Engineer: The target is a pyridoxamine 5'-phosphate oxidase N-terminal domain-containing protein from Gammaproteobacteria: MNQEQKLVLAKLIRQQRWAALATVDAEGQPLAAMVAYAFNEDSSAFYIHVSQLSQHTKHMLAQPRISLVIGEPDIGGGDPQTLPRVSIGGVVEVLQRDSEAYLRAKAKYLNRLPDSEQLFGFGDFILFQLIPESLRFVGGFAQAHSLSAKTLAECSKLSLGE

The starting design is an 82-residue minibinder: GKTMKEILEEFVESLKNENMKAVFKILEYLVDNATLEHLKKFREVAKEQAKEILKSGLSEEYKKYVLDSIGRLLFMEKGIIS

Modelled complex:
Amino acid sequence: MNQEQKLVLAKLIRQQRWAALATVDAEGQPLAAMVAYAFNEDSSAFYIHVSQLSQHTKHMLAQPRISLVIGEPDIGGGDPQTLPRVSIGGVVEVLQRDSEAYLRAKAKYLNRLPDSEQLFGFGDFILFQLIPESLRFVGGFAQAHSLSAKTLAECSKLSLGE
Amino acid sequence: GKTMKEILEEFVESLKNENMKAVFKILEYLVDNATLEHLKKFREVAKEQAKEILKSGLSEEYKKYVLDSIGRLLFMEKGIIS
């Protein structure tokens, strides 16, 4: 991946807050659901804050392997197949309420998603951490890359401006 | 199965009896089965029950749970299941 493509990836994951979450049930049936997320540039961790009232949360508590897909929104300016997008695979971990890790993740999440503050007061919500294991990035036509977590860590620290 | 009126009566009874597990199960049922008007009705009923519960000698933990349930219904009305 060249430097321009690394900047596109970094910009994509740091500027978006809305992702498709793929989970599976005990029988292997997939579910896709839209969730808000926050990214921690220091640890390359993704945080999602979701309710036990939702099927995807029940899936993750039973089997924590997931994928997140983040893409630029289609605003009608051309073929959506040219829009940058990334699939991120890995295993989620529950952050224990009021632990040090939970409080840091909550602070990062609310910095990106301040309107979600009241949701942290509800007992049905769980804060999950995803440390990426694998990524599939598409930066445009014929620009598909399979990436490691190490490459993501390098991209996440790029300055988006001099 | 149960009518929404019967579910509402169970909701009231569960709140009165401090049956938090039943309250959660009813909220779970509402995710898939309630209209916006149902959610508003459940929230209004919860507000009425809260007036008596908040004046009672019941634990502060339970009083907080009741208020949280009202807030949770309001967020469900906004489309926030998450």

How does it sit?

Analyst: The structures here are modeled, so every binding effect is a prediction, not a measurement. The binder's second helix sets Phe24 and Val31 against target Leu53, while Glu28 forms a salt bridge with target Lys58. From the fourth helix, Arg72 pairs with target Asp124 and Phe75 lies against target Leu119 and Phe122. The binder's tail, Ile80 to Ser82, reaches target Leu119, Leu53 and Ser51.

Engineer: Take Asp32Glu with Tyr65Phe, where neither original residue steadily contacts the target. Is this mutant predicted to bind more strongly or more weakly?

Analyst: Neither, it's about on par, so the starting design remains the parent sequence. Both replacements also lack steady contacts, though binder Leu27 settles against target Leu53 and binder Asp68 against target Phe122.

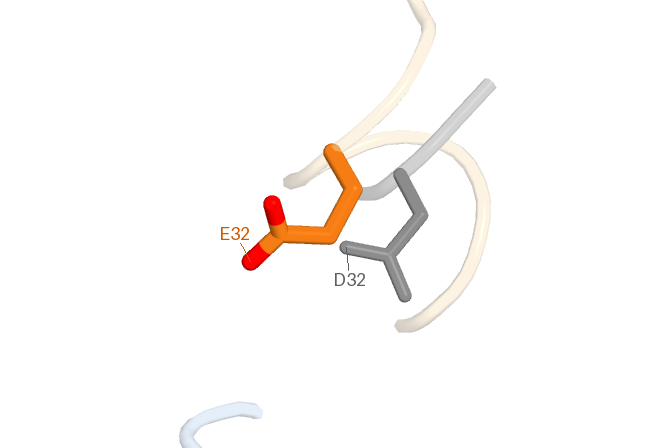
Asp32Glu, with no target residue close enough to draw; close-ups show old side chains gray, new ones orange and target residues blue. Dashes in these pictures mark polar contacts in a single prediction; the text counts only contacts that most of the models share.

Engineer: Arg43, in the third helix, has no stable target contact. Does Arg43Lys gain or lose predicted affinity?

Analyst: It loses a great deal, and the complex can't be modeled reliably. The charge is conserved, and the contacts offer no explanation.

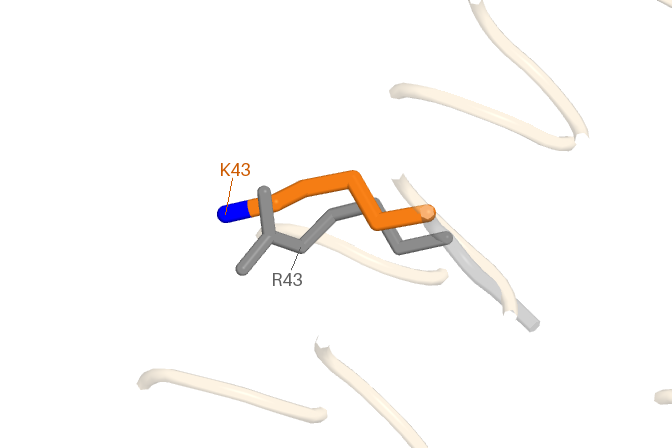
Arg43Lys, with no target residue nearby.

Engineer: Ile81, in the tail, rests on target Leu53. Does Ile81Leu make the modeled binder less sticky?

Analyst: Yes, far less, with no dependable placement. Leucine is equally large but branches farther from the backbone, so shape may matter here.

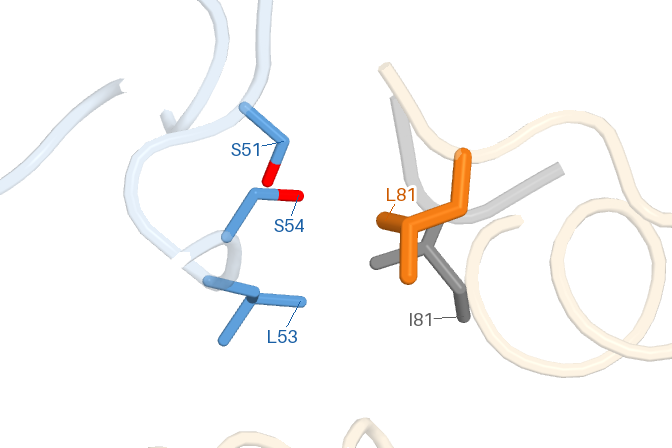
Ile81Leu beside target Ser51, Leu53 and Ser54.

Engineer: Asp68 grazes target Gly121 and Phe122. Arg72 hydrogen-bonds to target Ser51, pairs with Asp124 and contacts Phe122 and Phe125. What's the likely effect of Asp68Phe with Arg72Phe?

Analyst: Likely a large loss in binding, with the pose left uncertain. The rings may crowd this patch and cannot replace arginine's polar bonds, but their effects aren't separable.

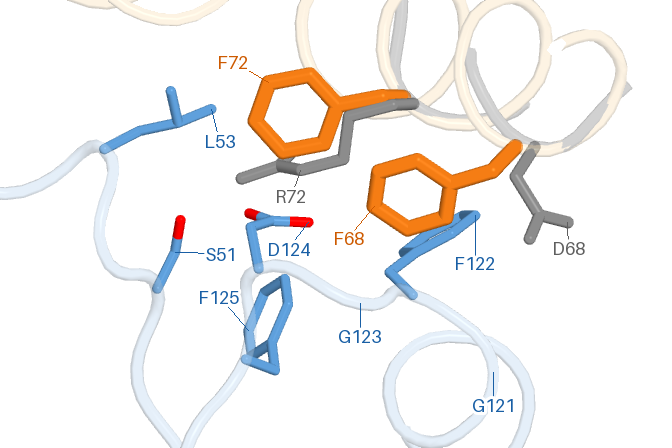
Asp68Phe and Arg72Phe overlaid on the parent's pose, near target Ser51, Phe122, Asp124 and Phe125.

Engineer: Leu27, in the second helix, lightly touches target Leu53. Would Leu27Gly be worth keeping?

Analyst: No, predicted binding declines sharply and no clear pose emerges. Glycine removes a nonpolar side chain and may loosen the helix.

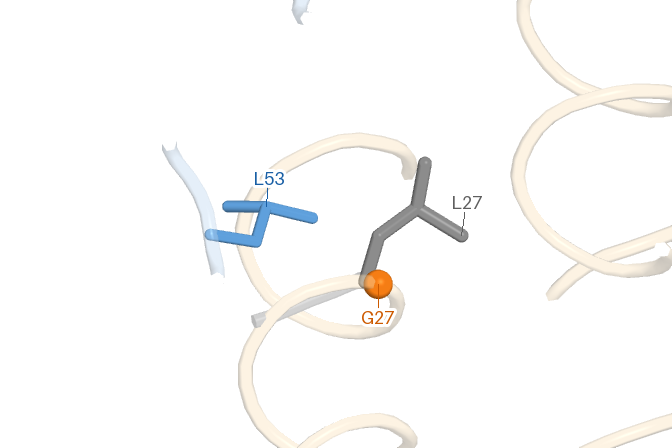
Leu27Gly beside target Leu53.

Engineer: Phe24 lies against target Gln52 and Leu53, and Lys64 brushes target Gly121. Is Phe24Leu with Lys64Ala bad news for binding?

Analyst: Yes, predicted binding suffers badly, with no trustworthy pose. Leucine may cover that loop less well than a ring, though Lys64Ala could contribute.

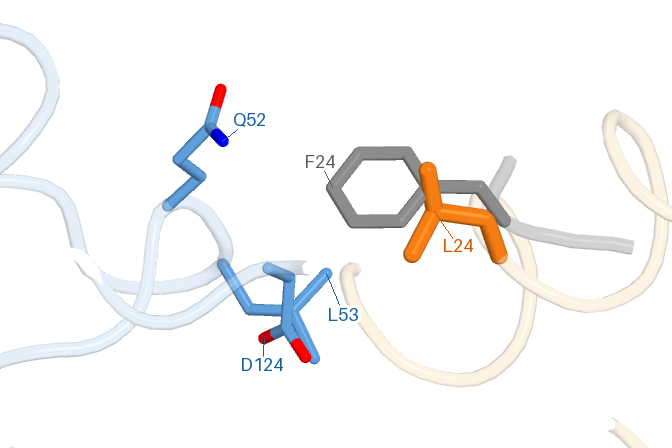
Phe24Leu near target Gln52, Leu53 and Asp124.

Engineer: Phe75 contacts target Gln118, Leu119 and Phe122, while Leu27 skims target Leu53. Is Leu27Asp with Phe75Ile predicted stronger or weaker?

Analyst: Much weaker, and its placement is unresolved. Aspartate brings charge to a nonpolar spot, and isoleucine's branching may fit the helix poorly. Either could be responsible.

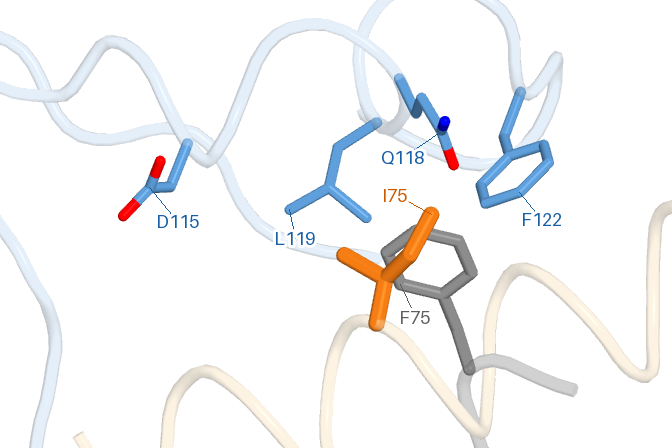
Phe75Ile near target Gln118, Leu119 and Phe122.

Engineer: Leu58 sits in a binder loop without lasting target contact. Does Leu58Phe gain or lose affinity?

Analyst: It gains predicted affinity, and this mutant becomes the parent sequence. The new ring has no steady target contact either, so the interface doesn't explain the gain.

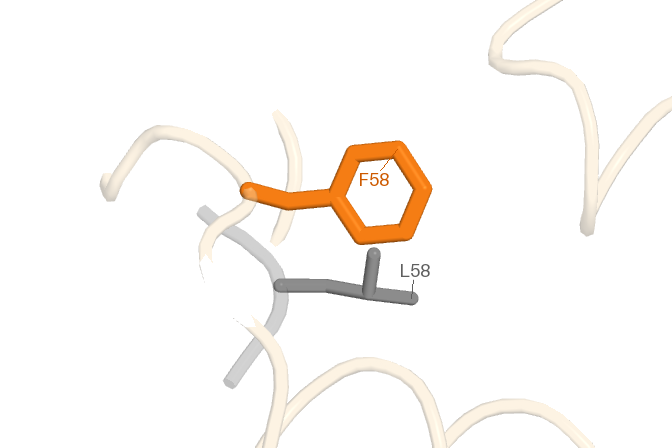
Leu58Phe, with no target residue nearby.

Engineer: Phe24 covers target Gln52 and Leu53, and Arg72 pairs with target Asp124. Does Phe24Asp with Arg72Glu make the binder less sticky?

Analyst: Yes, less sticky in the prediction. Binder Asp24 only grazes target Leu53. Binder Glu72 contacts target Leu53 and Phe122 but puts negative charge beside Asp124, and binder Ser82 loses its backbone bond to target Ser51. Repulsion and reduced packing plausibly both cost something, although a pose survives without the salt bridge.

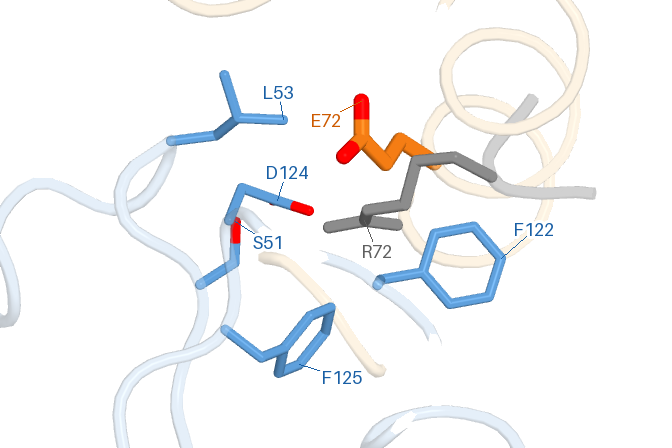
Arg72Glu among target Ser51, Leu53, Phe122, Asp124 and Phe125.

Engineer: Leu27 just reaches target Leu53, and Glu28 pairs with target Lys58. What should I expect from Leu27Thr with Glu28Tyr?

Analyst: Likely a large loss in binding, with no convincing pose. Tyrosine cannot make that salt bridge, and threonine offers less nonpolar surface. Neither mutation is isolated.

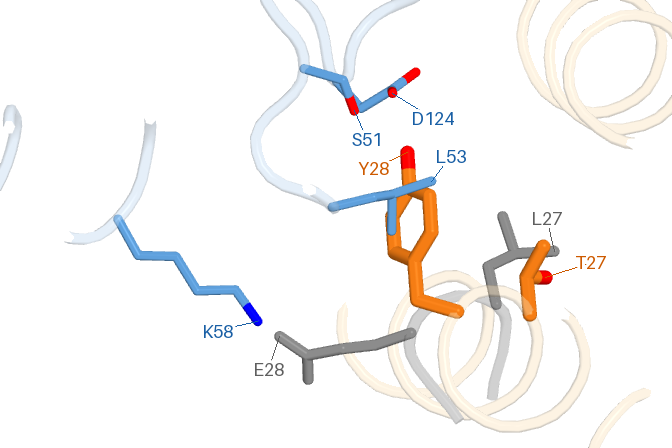
Leu27Thr and Glu28Tyr overlaid on the parent's pose, near target Leu53 and Lys58.

Engineer: Phe24 meets target Gln52 and Leu53, and Phe75 meets target Gln118, Leu119 and Phe122. Would Phe24Tyr with Phe75Leu be worth keeping?

Analyst: Yes, predicted binding improves, and both mutations join Leu58Phe in the parent sequence. Binder Tyr24 now contacts target Leu53 and Asp124, while binder Leu75 nestles against target Leu119, Phe122 and Phe125. Binder Arg72 shifts toward target Leu53, and the hydrogen bonds from binder Arg72 and Ser82 to target Ser51 disappear. Tyrosine's hydroxyl may suit the nearby acid, and leucine may fit the hydrophobic patch better, but neither earns the credit alone.

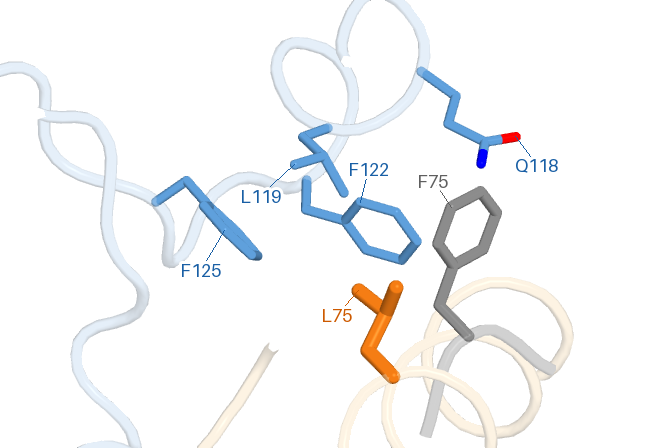
Phe75Leu beside target Gln118, Leu119, Phe122 and Phe125.

Engineer: Ala34, in a loop, makes no steady target contact. Is Ala34Gly bad news?

Analyst: Yes, modeled binding suffers heavily and the placement becomes unreliable. The contacts don't say why, though added flexibility might disturb the fold.

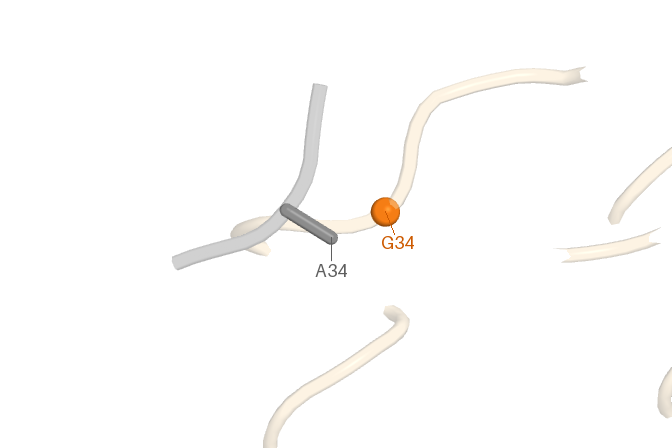
Ala34Gly, with no target residue nearby.

Engineer: Loop residue Asn19 has no regular target partner, while Asp32 now hydrogen-bonds to target Gln55. Is Asn19Asp with Asp32Glu predicted stronger or weaker?

Analyst: Far weaker, without a credible pose. Lengthening residue 32 could disrupt that bond, or the new loop charge could unsettle the binder. This mutant can't distinguish them.

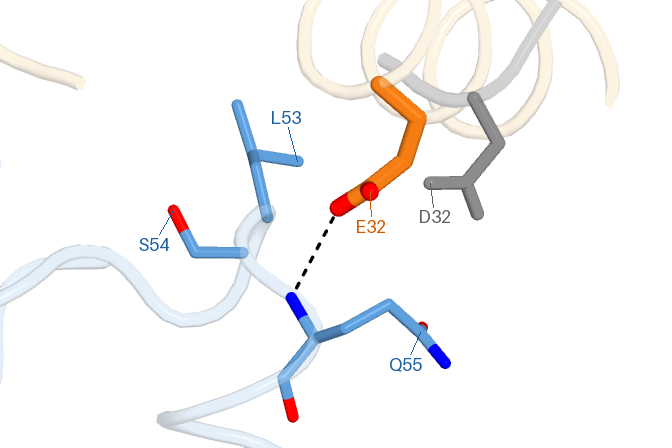
Asp32Glu near target Leu53, Ser54 and Gln55.

Engineer: Asp32 bonds to target Gln55, and Leu75 sits against target Leu119, Phe122 and Phe125. Does Asp32Asn with Leu75Lys gain or lose affinity?

Analyst: It loses much of its predicted affinity, and no pose is dependable. Burying lysine's charge among hydrophobic residues is a plausible cause, though Asp32Asn may contribute.

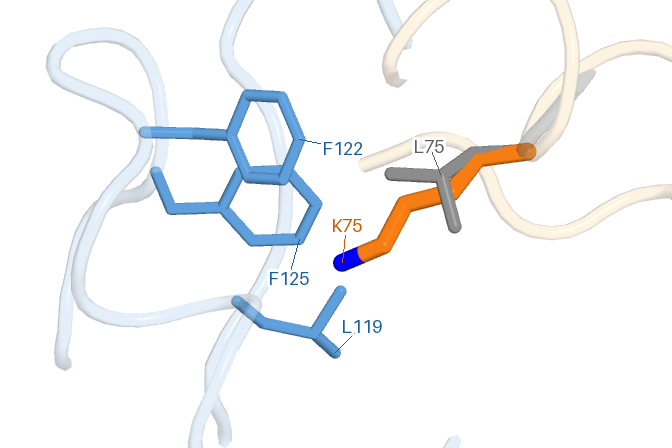
Leu75Lys overlaid on the parent's pose, near target Leu119, Phe122 and Phe125.

Engineer: Consider Asp32Glu with Tyr65Phe on the current parent sequence, where Asp32 bonds to target Gln55 and Tyr65 has no steady contact. Does the binder become less sticky?

Analyst: No, it's predicted to be stickier, and both mutations carry forward. Binder Glu32 only brushes target Gln55 and Phe65 still lacks a steady partner, so contacts don't explain it. The same pair was neutral earlier, which suggests background matters. Glu32 being tolerated here also casts suspicion on Asn19Asp in that other pairing.

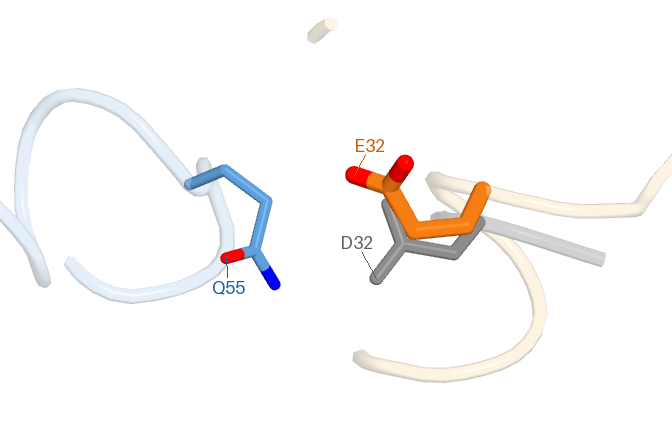
Asp32Glu beside target Gln55.

Engineer: Ala46, in the third helix, has no stable target contact. What's the likely effect of Ala46Leu?

Analyst: Likely no real change in binding, so the parent sequence stands. Leucine makes no lasting target contact either.

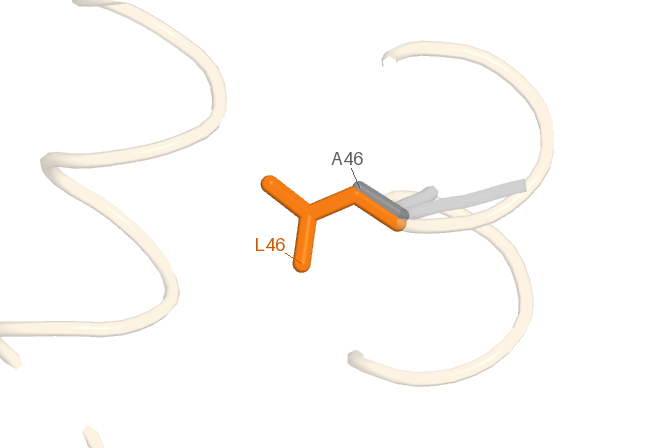
Ala46Leu, with no target residue nearby.

Engineer: Which design comes out best overall?

Analyst: The one carrying Phe24Tyr, Asp32Glu, Leu58Phe, Tyr65Phe and Phe75Leu. It is predicted to bind far better than the start, with a confidently modeled interface: GKTMKEILEEFVESLKNENMKAVYKILEYLVENATLEHLKKFREVAKEQAKEILKSGFSEEYKKFVLDSIGRLLLMEKGIIS

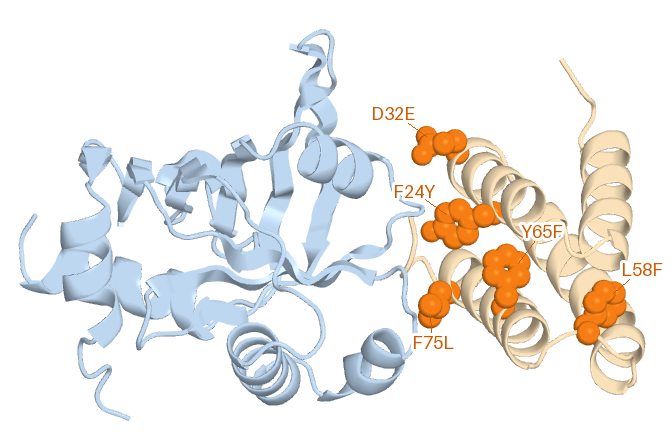
The final complex, with the target pale blue, the binder pale orange and side chains that differ from the start as orange spheres.

Engineer: So what does this target want from a binder?

Analyst: The predictions favor nonpolar cover over two patches. Target Leu53 takes an aromatic ring at binder position 24, leucine at 27 and isoleucine at 81. Target Leu119, Phe122 and Phe125 take leucine at 75, with binder Ile80 and Ile81 alongside.

Around those patches, they favor complementary polar groups: binder Arg72 opposite target Asp124, binder Glu28 opposite target Lys58, and the backbone of binder Ser82 bonded to target Ser54. In the final model, binder Tyr24 also hydrogen-bonds to target Asp124.

They disfavor acids facing target Asp124, charge at binder positions 27 or 75, and paired rings at 68 and 72, though that evidence comes from double mutants. Single mutations argue against glycine at 27 or 34, and against even the conservative swaps Ile81Leu and Arg43Lys.